Q: The starting design is an antibody Fv against an HTH LytTR-type domain-containing protein from Bacillaceae.

Target: MREISGLKKYKFYLVFQGGKELAFETNTDIRTAKREFVNGNIFVTTENKYTINISQLKSLKVKILQ

Starting Fv: VH: EVQLVQSGAEVKKPGSSVKVSCKASGGTSKNLVLSWVRQAPGQGLEWMGVILSLLDDTNYAQKFQGRVTITADESTSTAYMELSSLRSEDTAVYYCARYDGDLGGSALGYWGQGTLVTVSS VL: NFMLTQPHSVSESPGKTVTISCTRSSGSIGSQYVQWYQQRPGSAPTTVIYENNKRPSGVPDRFSGSIDSSSNSASLTISGLKTEDEADYYCQSYGSKKLIVVFGGGTKLTVL

How does it sit?

A: All structures and outcomes here are predictions, with no binding measurements behind them. Numbering is sequential along each chain, and residues without a VH or VL label belong to the target.

In CDR-H2, VH L52, VH L54 and VH L55 cover a patch around target I42, I54 and L57, while VH D57 forms a salt bridge with target R35. VH N31 hydrogen-bonds to the backbone of target I54 and L57. CDR-H3 and the VL loops meet the target stretch from F37 to I42.

Q: What does VH D57E do?

A: The prediction is essentially unchanged. Glutamate is longer but keeps the negative charge and the salt bridge to target R35. The starting design remains the current lead.

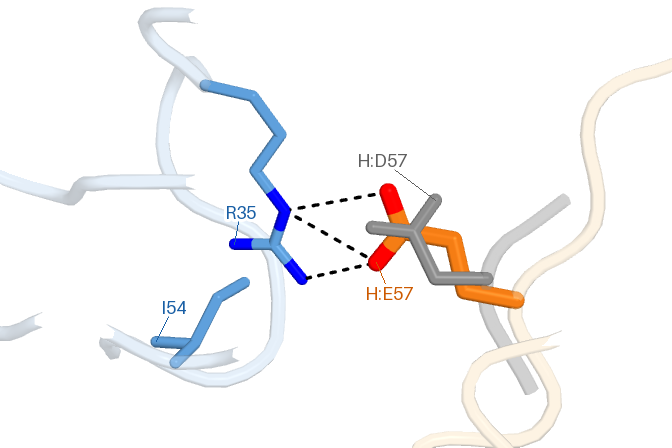
VH D57E near target R35 and I54, with the old side chain gray, the new one orange and target residues blue. Here and below, any dashes link polar atoms that lie close in one sampled model; the text follows the consensus of the predictions, so the two can differ.

Q: What about VH L52R with VL S31R?

A: This is a large predicted loss. VH L52 lies against target I42, I54 and S55, and VL S31 grazes target N39, but the new design cannot be placed reliably. A long, charged side chain may suit the isoleucine patch poorly, though neither substitution is isolated.

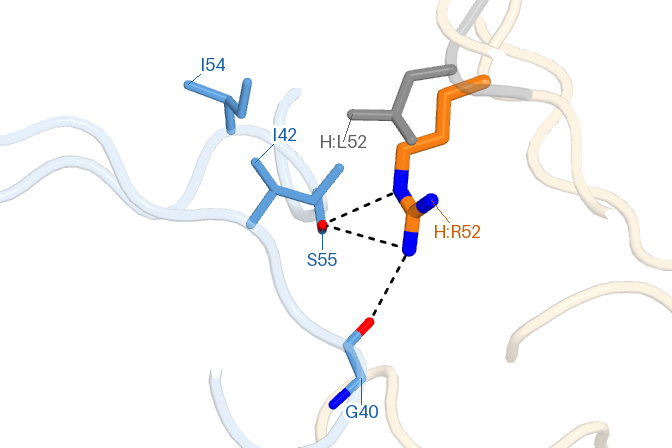
VH L52R with target G40, I42, I54 and S55.

Q: And VH S29F with VH V33I?

A: The design comes out behind in the prediction. VH S29 touches target K58, whereas phenylalanine finds no steady partner. VH I33 meets target S55 as valine does. The lost contact is a plausible cause, but either substitution could contribute.

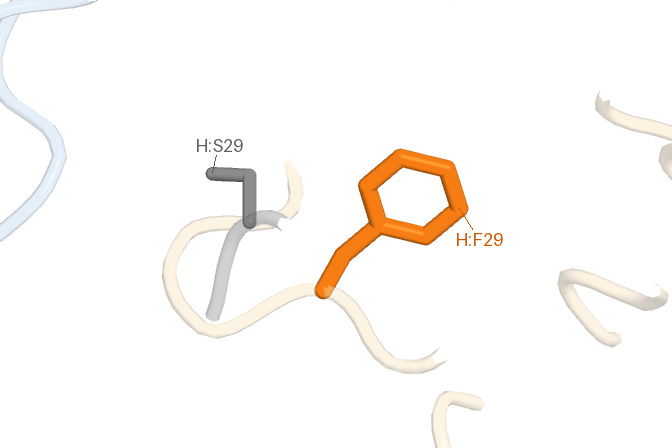
VH S29F, with the old binder laid onto the new pose and no target residue close enough to draw.

Q: How does VL Y94S fare?

A: The modelled interface improves, and this becomes the current lead. Tyrosine in this CDR-L3 position rests against target N39 and G40. Serine keeps the N39 contact and hydrogen-bonds to the G40 backbone.

The surroundings shift too: VL L99 leaves target F37, G40 and I42, while VH N59, VL K97 and VL I100 gather against F37. The smaller side chain probably lets the loop settle differently around this turn.

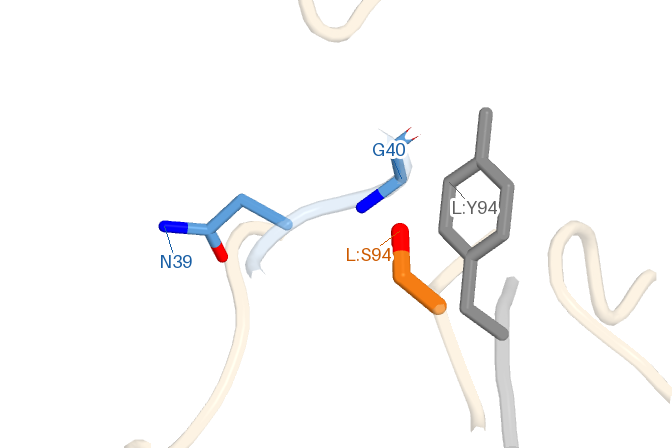
VL Y94S with target N39 and G40.

Q: What happens with VH N59L?

A: It comes out about level in the prediction and is not kept. Leucine touches target F37 as asparagine does, so extra hydrophobicity seems to offer little here. A hydrogen bond also appears between VH S29 and target Q17, without a net benefit.

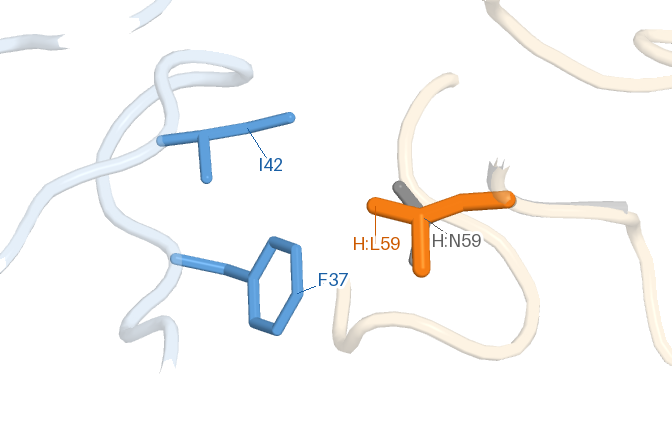
VH N59L with target F37 and I42.

Q: And VH N31W together with VH L52S?

A: The design is predicted to bind far worse. In the current lead, VH N31 bonds to the backbone of target L57 and touches L57 and K58, while VH L52 covers target I42 and I54. No dependable arrangement emerges after the change. Added bulk at the polar site, lost hydrophobic cover, or both could be responsible.

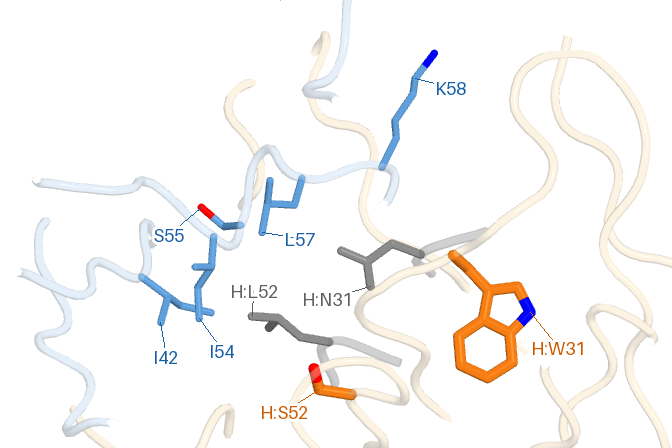
VH N31W and VH L52S with target I42, I54, S55, L57 and K58.

Q: What about VH L54W with VH N59S?

A: The modelled interface deteriorates sharply. The original residues contact target L57 and S59, and target F37, respectively, but the new placement is too uncertain to read. Tryptophan may be too large here, although the pair cannot be separated.

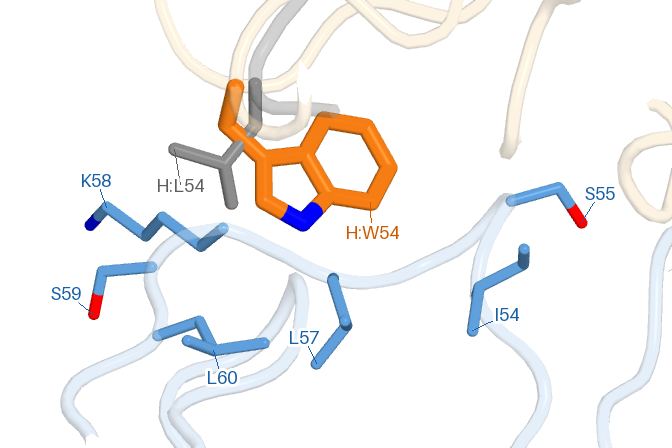
VH L54W with target I54, S55, L57, K58, S59 and L60.

Q: What does VH G101Q do in CDR-H3?

A: It gives a predicted loss. Glycine only skims target Q56, while glutamine hydrogen-bonds to it and rests against target Q17. These added contacts do not explain the result. Perhaps the loop needs glycine's backbone freedom.

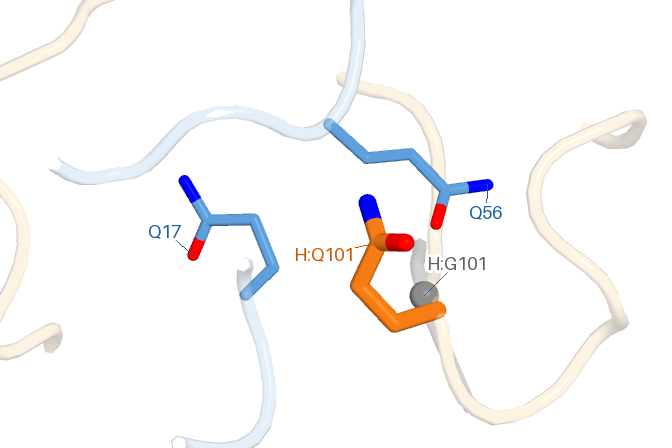
VH G101Q with target Q17 and Q56.

Q: And VH T28W with VH G105T?

A: This pair is predicted to bind worse. Neither residue at VH position 28 engages the target steadily. VH T105 keeps glycine's backbone hydrogen bond to target N41, adds a side-chain bond to it and touches target Q56. The contacts leave the loss unexplained.

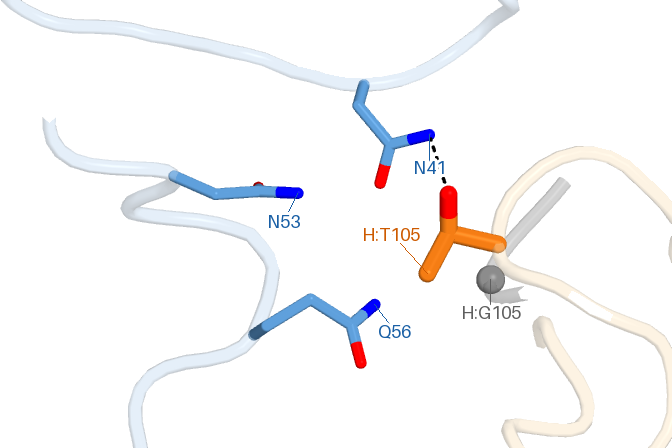
VH G105T with target N41, N53 and Q56.

Q: How about VH K30Q with VL S96T?

A: This is a predicted gain, and both substitutions enter the current lead. VH K30 in CDR-H1 hardly reaches target K58, whereas VH Q30 pairs with it through a backbone-to-backbone hydrogen bond. VH S29 also gains a bond to target Q17. VL position 96 just brushes target F37 either way.

Removing a positive charge near a target lysine may help the loop approach that strand, but the gain belongs to the pair.

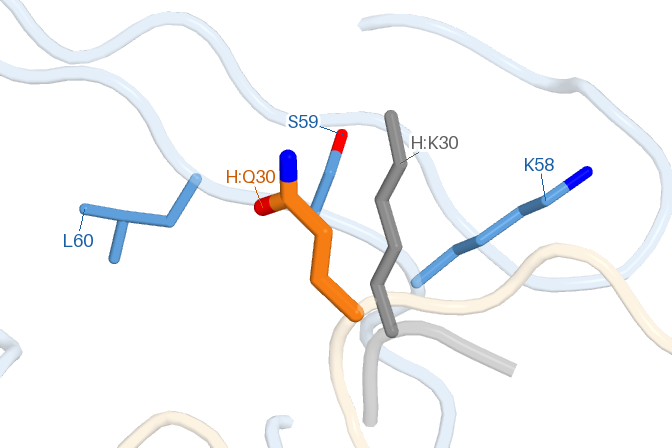
VH K30Q with target K58, S59 and L60.

Q: What follows from VH S29F with VH Y99F?

A: The modelled interface deteriorates. VH F29 lacks serine's bond to target Q17. VH F99 still touches target G40 but, without the tyrosine hydroxyl, loses the bond to its backbone. The pairing of VH Q30 with target K58 also goes. These lost hydrogen bonds probably matter, in unknown shares.

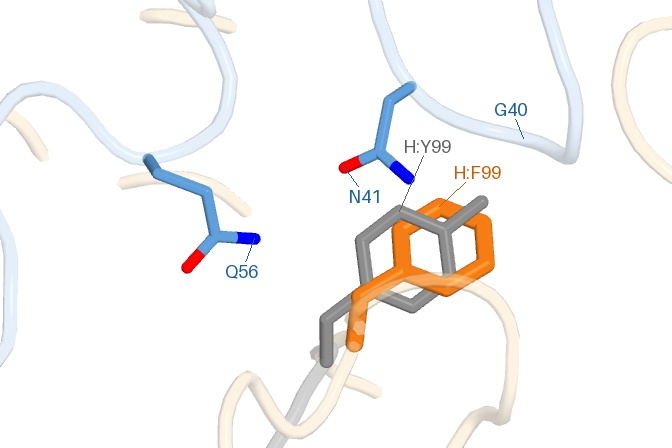
VH Y99F with target G40, N41 and Q56.

Q: And VH A107I?

A: It falls behind the current lead in the prediction. Alanine has no steady contact, and isoleucine reaches target G40. However, VH Y99 shifts from G40 to target N41, and VH Q30 loses its backbone bond to target K58, although VH V33 gains contact with target S55. The extra bulk in CDR-H3 seems to displace more useful interactions.

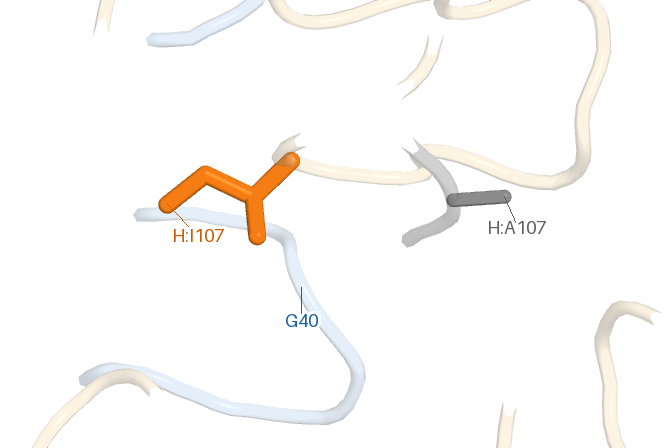
VH A107I with target G40, the old binder laid onto the new pose.

Q: What does VH D57N do?

A: It brings a large predicted loss. Asparagine resembles aspartate in shape but is neutral, and the salt bridge to target R35 dwindles to a faint touch. VH S29 and VH N31 also lose contacts, despite gains in CDR-H3 and CDR-L3. Since glutamate is tolerated here, the negative charge appears to be what counts.

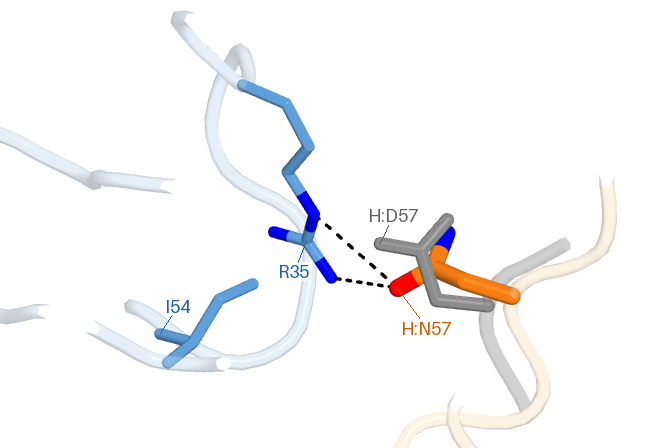
VH D57N with target R35 and I54.

Q: What about VH L55F with VH D57E?

A: The design comes out ahead in the prediction and becomes the current lead. VH F55 retains leucine's contacts with target R31 and I54 and extends to target L57 and L60. VH E57 keeps the salt bridge and also lies along target R35. Some contacts lapse: VH S29 with Q17, VH N31 packing against L57, and VH N59 with F37.

VH D57E alone makes little difference in the starting design, which points to the ring filling the hydrophobic patch more fully, though the two may cooperate.

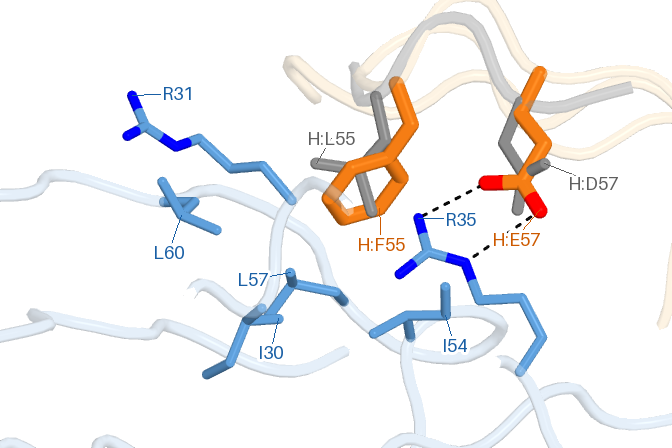
VH L55F and VH D57E with target I30, R31, R35, I54, L57 and L60.

Q: And VH N31D with VH F55I?

A: Predicted binding is far worse. In the current lead, VH N31 bonds to the backbone of target I54, L57 and K58, and VH F55 spans the hydrophobic patch. The new design has no trustworthy placement. Aspartate lacks the amide that donates hydrogen bonds to backbone carbonyls, and isoleucine has less reach than phenylalanine, so either could be the cause.

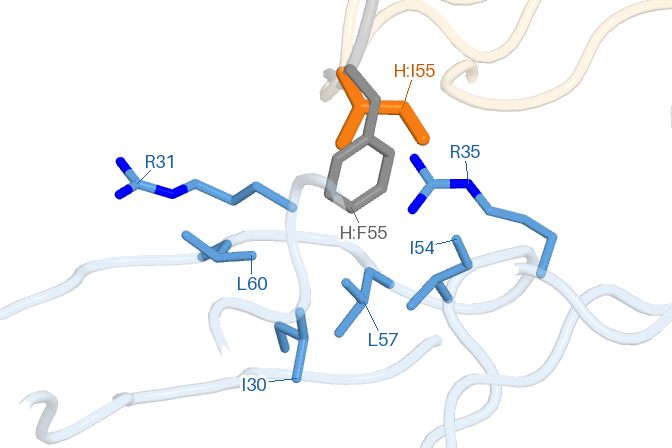
VH F55I with target I30, R31, R35, I54, L57 and L60.

Q: How does VH N31L with VH L52W fare?

A: It comes out far behind in the prediction. VH L31 loses asparagine's bonds to the target backbone and makes no steady contact. VH W52 keeps target I42 and I54 and adds R35 and S55, yet VH F55 leaves I54 and VH Q30 loses its backbone pairing with K58. The new contacts, here and elsewhere, apparently cannot offset the disruption.

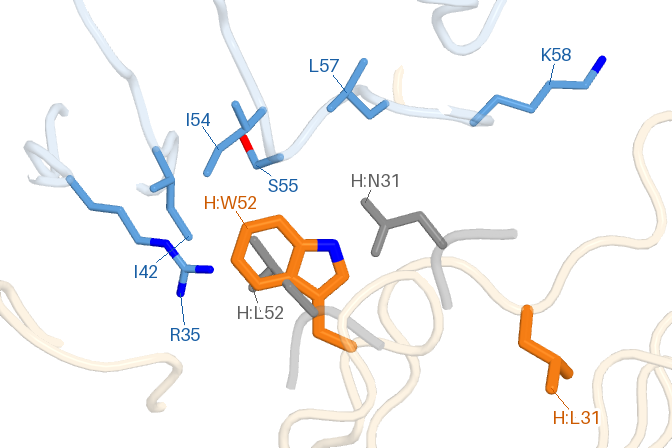
VH L52W and VH N31L with target R35, I42, I54, S55, L57 and K58.

Q: Which design is best overall?

A: The one carrying VH K30Q, VH L55F, VH D57E, VL Y94S and VL S96T. It is predicted to bind far better than the start, and its interface is modelled with confidence.

Sequence: VH: EVQLVQSGAEVKKPGSSVKVSCKASGGTSQNLVLSWVRQAPGQGLEWMGVILSLFDETNYAQKFQGRVTITADESTSTAYMELSSLRSEDTAVYYCARYDGDLGGSALGYWGQGTLVTVSS VL: NFMLTQPHSVSESPGKTVTISCTRSSGSIGSQYVQWYQQRPGSAPTTVIYENNKRPSGVPDRFSGSIDSSSNSASLTISGLKTEDEADYYCQSSGTKKLIVVFGGGTKLTVL

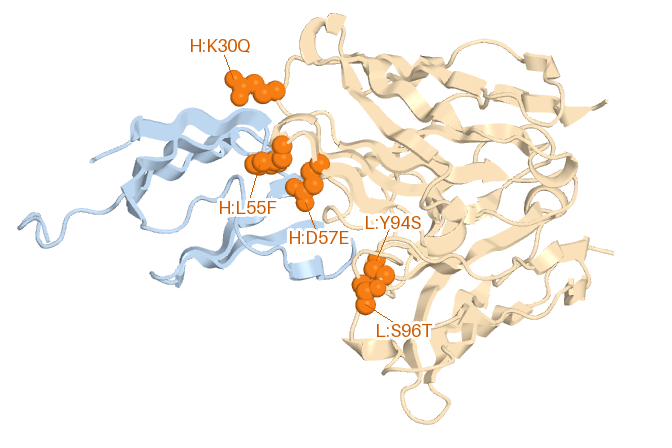
The whole final complex, with the target pale blue, the binder pale orange and side chains that differ from the start as orange spheres.

Q: What does this target want from a binder?

A: The predictions favor hydrophobic cover over target I42, I54, L57 and L60, supplied by VH L52, VH L54 and an aromatic VH F55, beside an acidic VH residue 57 facing target R35.

They also favor hydrogen bonds to exposed target backbone. VH S29 and the neutral amides VH Q30 and VH N31 engage the stretch from I54 to L60. VH Y99, VH S106, VL Q32 and a small, polar VL S94 address the turn at N39 and G40, while VL K97 and VL I100 flank target F37.

They disfavor neutralizing VH position 57 or enlarging VH G101 or VH A107. Designs replacing VH N31, VH L52 or VH L54 all fall far behind, although always with another substitution present. Added contacts alone are a poor guide, especially when they displace existing bonds to the target backbone.